The target is a LexA family transcriptional regulator from Eubacteriales, possibly just one domain of it.

Target sequence: MNRIRFLRMQKAMKQEDLAKVIHVSQSSLSGYENEKYEPDKKTLLRLASYFGVSIDYLLGIDNARFYEKKMSEQIPVYSVLQTNPLTGPCGSVLYFLDFDPYWKEEGEYFGIQICGDRMEPRMFEGDVAIVRRQDTAKDSSVAVVQVGRENALVIRVINREDGMTLLPYNPKYKAFFYTNKEIAELPVKILGKVVEFRGKC

Starting minibinder sequence: MELRYRMDGDEPIPIVVDDVPPGAELNMEIRRSYKNLARSLHNRGVIDEADFEELRAAIREAESIEEIRAAFAEVLERAAQ

Predicted complex (target, then binder):
């Protein structure tokens, strides 16, 4: 079902007003809205241009779901994240949040809620880390890391030639060092790099 | 107000999402919101005690929202060095 009537009514326009704008008769526009007739290409382009939407959105095709994701990109936020050998990372989704795409590098993104105080005073419990899915963290960075089969944690990663240090921000916690052998055997897996986090004032 | 932190390596760069409407007049509720922001930046280690006290004084004495925003911008730029 097309969205012509829906979009017209959102602008509080009469059929005759919209028909004038797109250079058709009111009876033709009524036929388009009631799906008696299909608009020609010129009319579809005028409607799409006037309403600022894609032709697919205007026509109510399944691509409308894809178009809405481009306008309001949402990513899942997890409270706990584990790796399943058969299916990969999994966890309980708390909610979805809107992620602003103009900062976004290409890739898949997810959120993870900070648990505990290991990252204080930089990150507090309940803050949300925005993570780009990737299996490396080459520079010193904050990453989502799984050691063995434990729940993943958000922690600073410092790469060394002989291994990797996981370093909490909170000085009451000690750093963890893993040799290259331990990284391979436990394993120690990087699930993604933190690119942003959000805290409430 | 919302604090977002864009990561540059392991260094969080604070970004203040200031949601005070354009044309709003400075009032006590707005001053309180900025005080809460300054406290959050201090609690999270973004600014030190001297910077926090500087912001508190600026918020108290400001005659406009623009003066408060300027004070925050100066302090945050300094803290990033």
């Amino acid at each position: 079902m097309n969205r012509i009537r829906f979009l017209r009514m959102q602008k509080a326009m009469k059929q005759e007003d919209l028909a004038k704008v797109i250079h058709v008769s009111q009876s033709s526009l009524s036929g388009y809205e009631n799906e008696k007739y299909e608009p020609d290409k010129k009319t579809l382009l005028r409607l799409a241009s006037y309403f600022g939407v894609s032709i697919d959105y205007l026509l109510g095709i399944d691509n409308a779901r894809f178009y809405e994701k481009k306008m309001s990109e949402q990513i899942p936020v997890y409270s706990v994240l584990q790796t399943n050998p058969l299916t990969g990372p999994c966890g309980s989704v708390l909610y979805f949040l809107d992620f602003d795409p103009y900062w976004k590098e290409e890739g898949e993104y997810f959120g993870i809620q900070i648990c505990g105080d290991r990252m204080e005073p930089r990150m507090f419990e309940g803050d949300v880390a925005i993570v780009r899915r990737q299996d490396t963290a080459k520079d010193s960075s904050v990453a989502v890391v799984q050691v063995g089969r434990e729940n993943a944690l958000v922690i600073r990663v410092i790469n060394r030639e002989d291994g990797m240090t996981l370093l909490p921000y909170n000085p009451k916690y000690k750093a963890f060092f893993y040799t290259n052998k331990e990284i391979a055997e436990l394993p120690v897996k990087i699930l993604g790099k933190v690119v942003e986090f959000r805290g409430k004032c | 107000m919302e604090l977002r932190y864009r990561m540059d390596g392991d260094e969080p760069i604070p970004i203040v999402v200031d949601d005070v409407p354009p044309g709003a007049e400075l009032n006590m509720e707005i001053r309180r919101s900025y005080k809460n922001l300054a406290r959050s930046l201090h609690n999270r280690g973004v600014i030190d005690e001297a910077d926090f006290e500087e912001l508190r004084a600026a918020i108290r004495e400001a005659e406009s929202i623009e003066e408060i925003r300027a004070a925050f911008a100066e302090v945050l730029e300094r803290a990033a060095q």

All structures and outcomes here are computed rather than measured, and real binding may differ.

True or false: tyrosine in place of the binder's Met1 strengthens binding to the target.

Prediction: False; binding gets weaker. Met1, at the binder's tip, rests against the target's last residue, Cys201. With tyrosine, no reliable complex emerges, perhaps because a rigid ring fits less easily than flexible methionine. The starting design remains the running best.

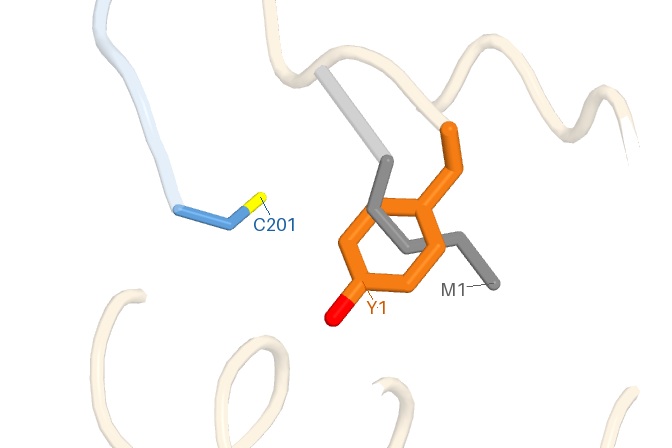
Tyrosine in place of Met1 near Cys201, with the old side chain gray, the new one orange and target residues blue. These views use one predicted model apiece and draw its polar contacts as dashes; the text counts only contacts that most of the models share.

Does glutamine in place of the binder's Pro12 compromise binding relative to the running best?

Prediction: No, it roughly matches it. Pro12, in the second strand, lies against the target's Arg122 and Phe197; glutamine keeps only Arg122. The binder shifts, gaining a backbone hydrogen bond to target Cys201 and losing one to Ser140, so the changes may cancel. Proline stays.

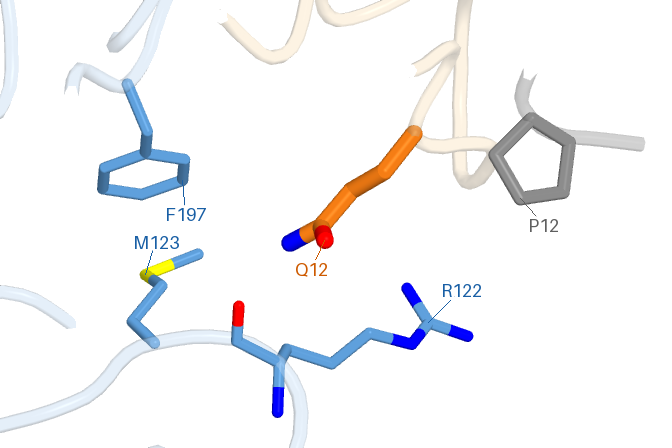
Glutamine in place of Pro12, with target Arg122, Met123 and Phe197.

Can I order glutamine in place of the binder's Arg44 without worrying about losing binding?

Prediction: Yes, binding should hold steady. Arg44, in the first helix, leans on the target's Phe124 and forms a salt bridge with Asp127. Neutral glutamine does neither and only grazes Cys201. The binder repositions, and a new salt bridge from its Arg4 to target Glu196 may compensate. The edit is not kept.

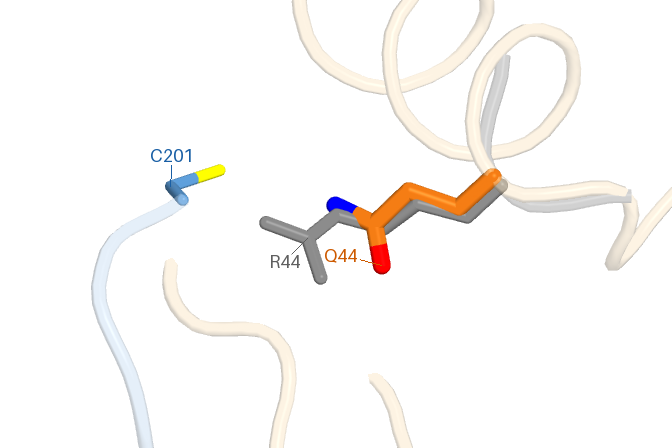
Glutamine in place of Arg44, with target Cys201.

True or false: glutamine in place of the binder's Arg4 strengthens binding to the target.

Prediction: False; binding weakens. Arg4, in the first strand, lies along the target's Arg198 despite their shared positive charge. Glutamine removes that repulsion, yet the model cannot place the variant with confidence. Arginine's long side chain may contribute more than its charge costs.

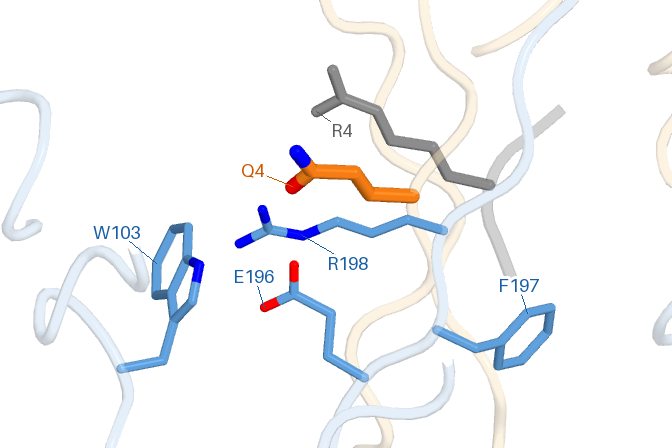
Glutamine in place of Arg4, with target Trp103, Glu196, Phe197 and Arg198.

Does alanine in place of the binder's Leu3 compromise binding relative to the running best?

Prediction: No, it's an improvement. Alanine gives up leucine's contact with the target's Cys201 but keeps the backbone hydrogen bond to Gly199. The binder's Met1 now meets Cys201 through a backbone hydrogen bond, and its Glu2 settles against target Arg198. A small side chain may let the two strands pair further. This variant becomes the running best.

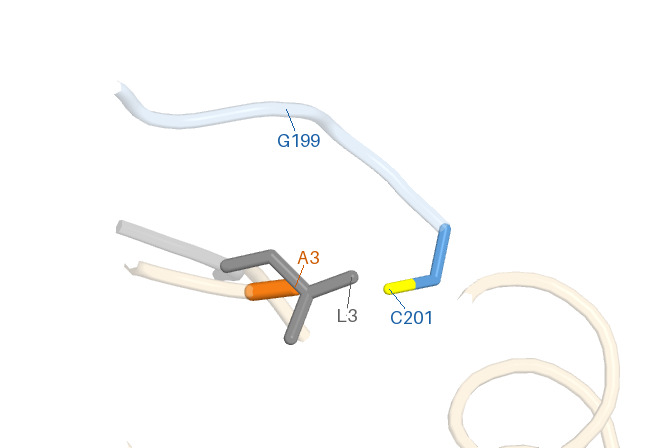
Alanine in place of Leu3, with target Gly199 and Cys201.

Can I order isoleucine in place of the binder's Asn36 without worrying about losing binding?

Prediction: No, binding likely drops sharply. In the running best, Asn36 reaches from the first helix to the target's Cys201. Isoleucine leaves no dependable binding arrangement. A branched, nonpolar side chain may sit poorly beside the target's chain end.

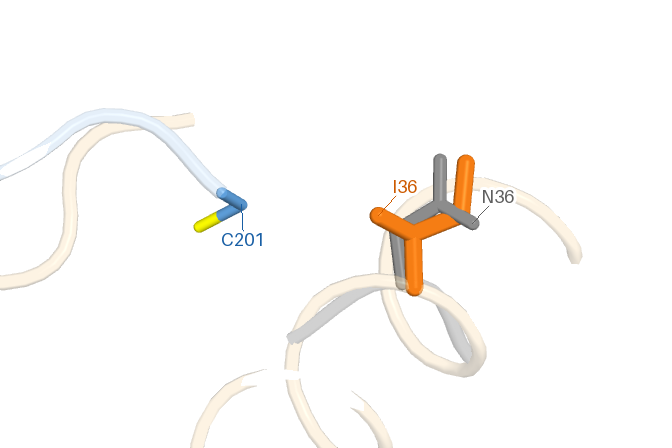
Isoleucine in place of Asn36, with target Cys201.

True or false: phenylalanine in place of the binder's Ala3 strengthens binding to the target.

Prediction: False; binding gets weaker. The backbone hydrogen bond to the target's Gly199 survives, but the ring adds no packing of its own. The binder's Arg4 gains contact with target Glu196, while its Pro12 loses Phe197. As with leucine, bulk here seems unhelpful.

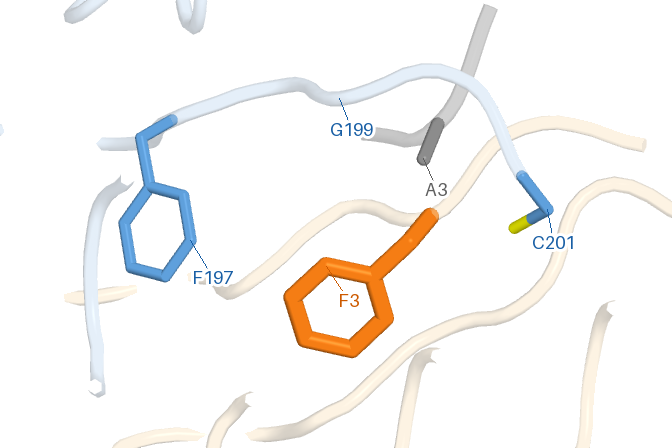
Phenylalanine in place of Ala3, with target Phe197, Gly199 and Cys201.

Does lysine in place of the binder's Arg69 compromise binding relative to the running best?

Prediction: Yes, it compromises it. Neither residue touches the target consistently from this spot in the third helix. Elsewhere, the binder gains contacts with target Glu196 and Tyr102 but loses the backbone hydrogen bond to Cys201. The contacts offer no clear explanation.

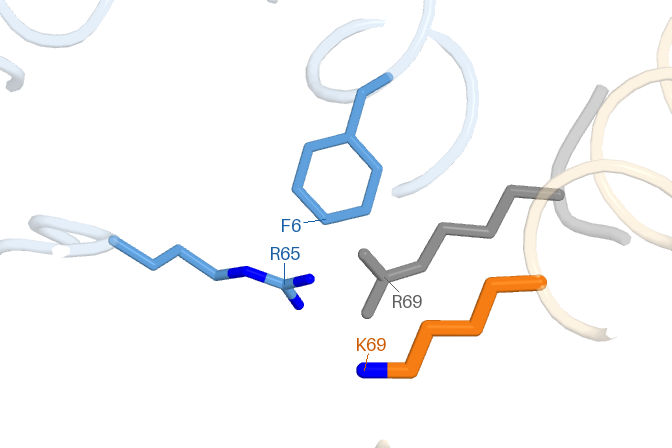
Lysine in place of Arg69, with target Phe6 and Arg65.

Can I order serine in place of the binder's Tyr5 without worrying about losing binding?

Prediction: No, expect a large loss. Tyr5, midway along the first strand, pairs its backbone with the target's Phe197 and also presses against that residue. With serine, no convincing complex forms. A small polar side chain probably cannot supply the hydrophobic contact that supports the pairing.

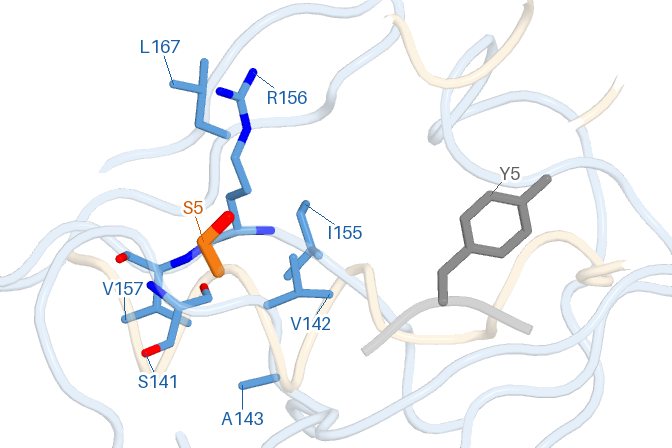
Serine in place of Tyr5, with target residues including Val142, Ile155 and Arg156.

True or false: methionine in place of the binder's Glu2 strengthens binding to the target.

Prediction: False; binding is essentially unchanged. Glu2, early in the first strand, touches the target's Arg198. Methionine extends that contact to Gly199 and Lys200, and the binder's Arg4 forms a salt bridge with target Glu196. These gains may merely offset losing a negative charge beside basic residues. Glutamate stays.

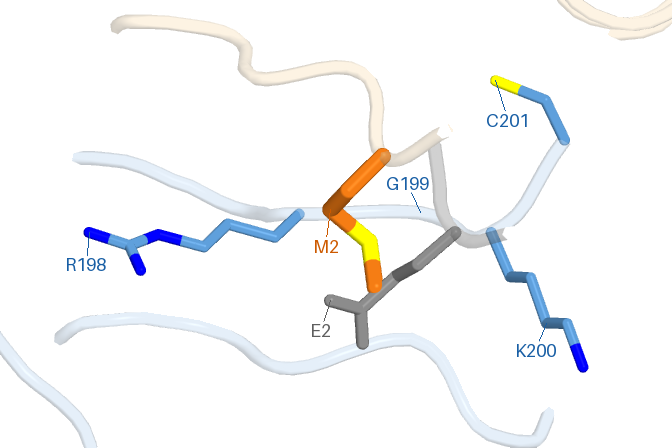
Methionine in place of Glu2, with target Arg198, Gly199 and Lys200.

Does isoleucine in place of the binder's Gly9 compromise binding relative to the running best?

Prediction: Yes, severely. Gly9, in the loop after the first strand, just brushes the target's Ser140, Ser141 and Val142. With isoleucine, the binder finds no reliable placement. The turn may need glycine's backbone freedom, or lack room for a side chain.

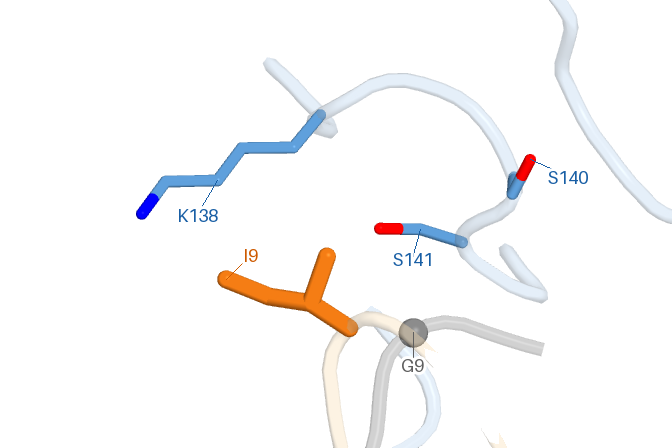
Isoleucine in place of Gly9, with target Lys138, Ser140 and Ser141.

Can I order lysine in place of the binder's Arg44 without worrying about losing binding?

Prediction: No, binding likely falls steeply. Arg44 now donates a hydrogen bond to the backbone of target Arg122, besides engaging Phe124 and Asp127. Lysine keeps the charge, but no credible complex results. Arginine's broad, flat head may be needed for this network, although glutamine was tolerated in the starting design, where the binder shifted.

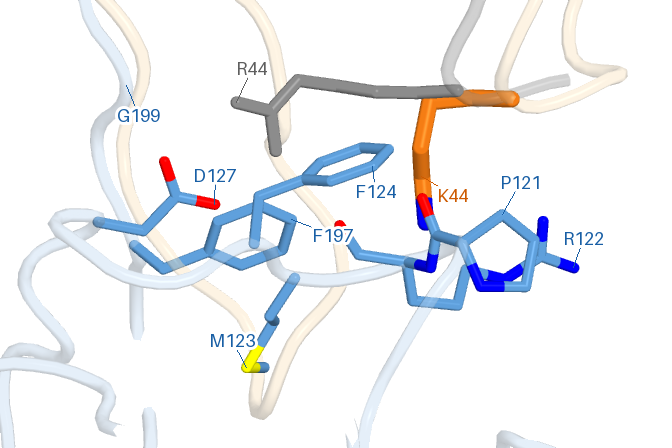
Lysine in place of Arg44, with target residues including Arg122, Phe124 and Asp127.

True or false: lysine in place of the binder's Glu74 strengthens binding to the target.

Prediction: False; binding hardly changes. Glu74, in the third helix, only skims the target's Arg5, and lysine makes no lasting contact. The position is probably too peripheral for a charge reversal to matter. The edit is not carried forward.

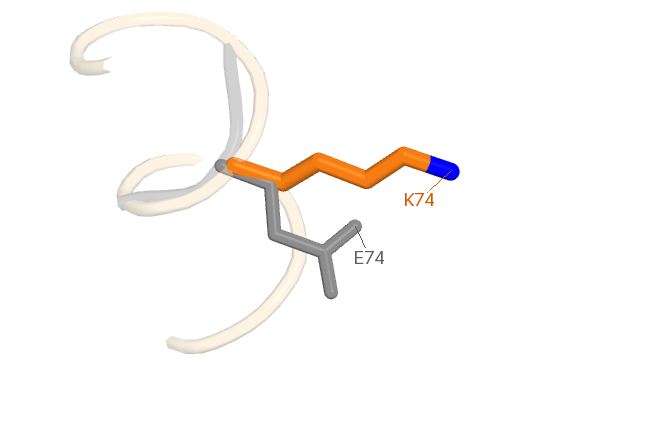
Lysine in place of Glu74, with no target residue close enough to draw.

Does leucine in place of the binder's Glu2 compromise binding relative to the running best?

Prediction: Yes, binding suffers. Leucine touches the target's Lys200 instead of Arg198, and new salt bridges to target Glu196 and Arg122 do not rescue the variant. Glutamate and methionine both reach Arg198, which suggests that this contact matters.

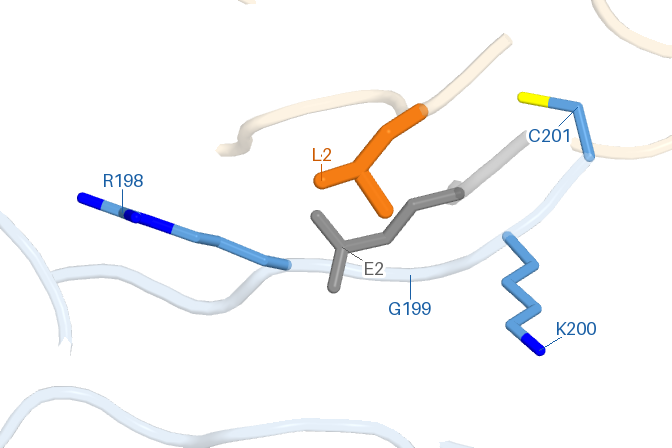
Leucine in place of Glu2, with target Arg198, Gly199 and Lys200.

Can I order proline in place of the binder's Ala3 without worrying about losing binding?

Prediction: No, binding likely drops a great deal. Ala3 pairs with the target's Gly199 through its backbone, whereas the proline variant has no trustworthy bound structure. Proline lacks an amide hydrogen and bends strands, so it probably disrupts that pairing.

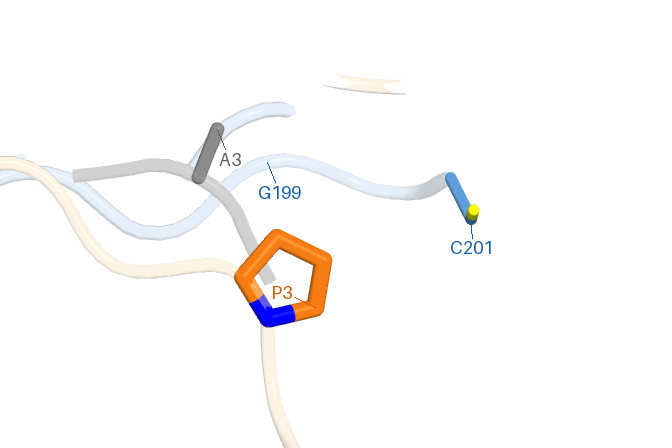
Proline in place of Ala3, with target Gly199 and Cys201.

True or false: tyrosine in place of the binder's Arg4 strengthens binding to the target.

Prediction: False; binding declines. Tyrosine keeps contact with the target's Arg198, adds Glu196 and removes the like-charge pairing. However, the binder's Met1 loses its backbone hydrogen bond to target Cys201, and its Glu2 leaves Arg198. Both neutral replacements fare worse, so arginine's charge may be useful near target Glu196.

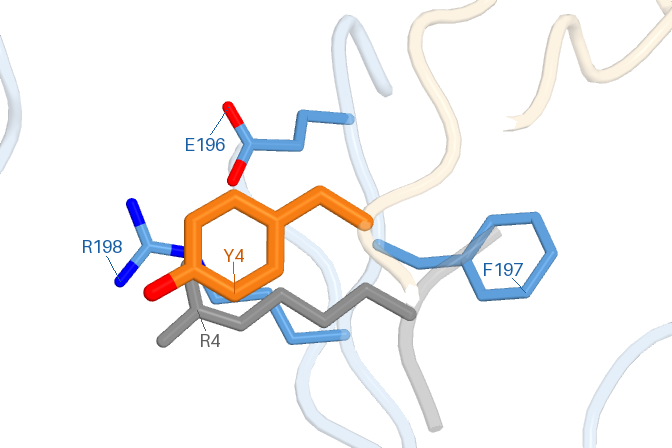
Tyrosine in place of Arg4, with target Glu196, Phe197 and Arg198.

Does isoleucine in place of the binder's Tyr5 compromise binding relative to the running best?

Prediction: No, binding improves. Isoleucine retains both the backbone hydrogen bond and the packing with the target's Phe197. The binder's Pro12 loses Phe197, but its Ile15 reaches target Glu196, and its Val16 meets target Phe6 and Met9. Isoleucine favors strands and, unlike serine, is hydrophobic; it may also fit more snugly than tyrosine. This variant becomes the running best.

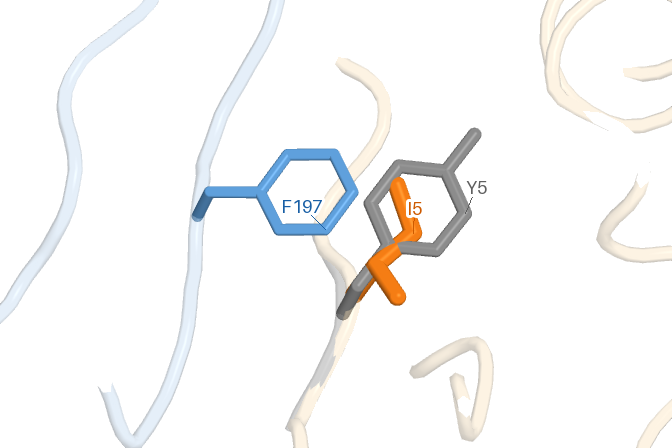
Isoleucine in place of Tyr5, with target Phe197.

Can I order glutamate in place of the binder's Asn43 without worrying about losing binding?

Prediction: Yes, binding should improve. Asn43, in the first helix, lightly touches the target's Pro121, and glutamate brushes both Pro121 and Phe124. Such faint contacts do not explain the gain, though glutamate generally suits helices better than asparagine. The edit is kept.

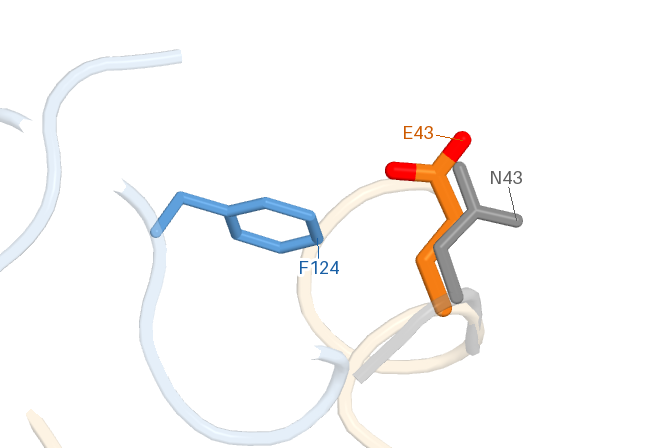
Glutamate in place of Asn43, with target Phe124.

The best design overall combines alanine in place of Leu3, isoleucine in place of Tyr5 and glutamate in place of Asn43. It is predicted to bind far better than the start, with a confidently modelled interface.

Final sequence: MEARIRMDGDEPIPIVVDDVPPGAELNMEIRRSYKNLARSLHERGVIDEADFEELRAAIREAESIEEIRAAFAEVLERAAQ

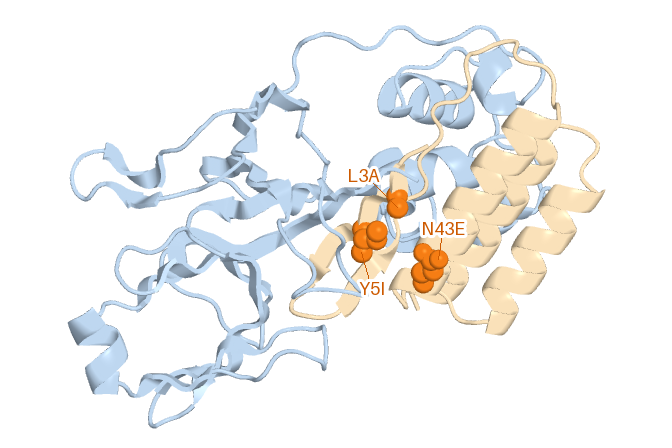
The final complex, with the target pale blue, the binder pale orange and the side chains that differ from the start as orange spheres.

For this target, the predictions favor a binder strand whose positions 1, 3, 5 and 7 pair backbone to backbone with the target's Cys201, Gly199, Phe197 and Val195. Along that strand, they prefer methionine over tyrosine at 1, a long unbranched side chain at 2, a small one at 3, arginine at 4 and a compact hydrophobic one at 5. Glycine suits the turn at 9. In the first helix, they favor asparagine at 36, glutamate at 43 and arginine at 44, which engages the target's Arg122, Phe124 and Asp127.

The final model also uses binder positions that were never varied: Asp10 forms a salt bridge with target Arg156, Val16 lies against target Phe6 and Met9, and Glu66 and Glu77 pair with target Arg3, Arg5 and Arg8.

The predictions argue most strongly against proline at binder position 3, serine at 5, isoleucine at 9 or 36, and lysine at 44. They also discourage bulk at 3, leucine at 2, neutral replacements at 4 and lysine at 69.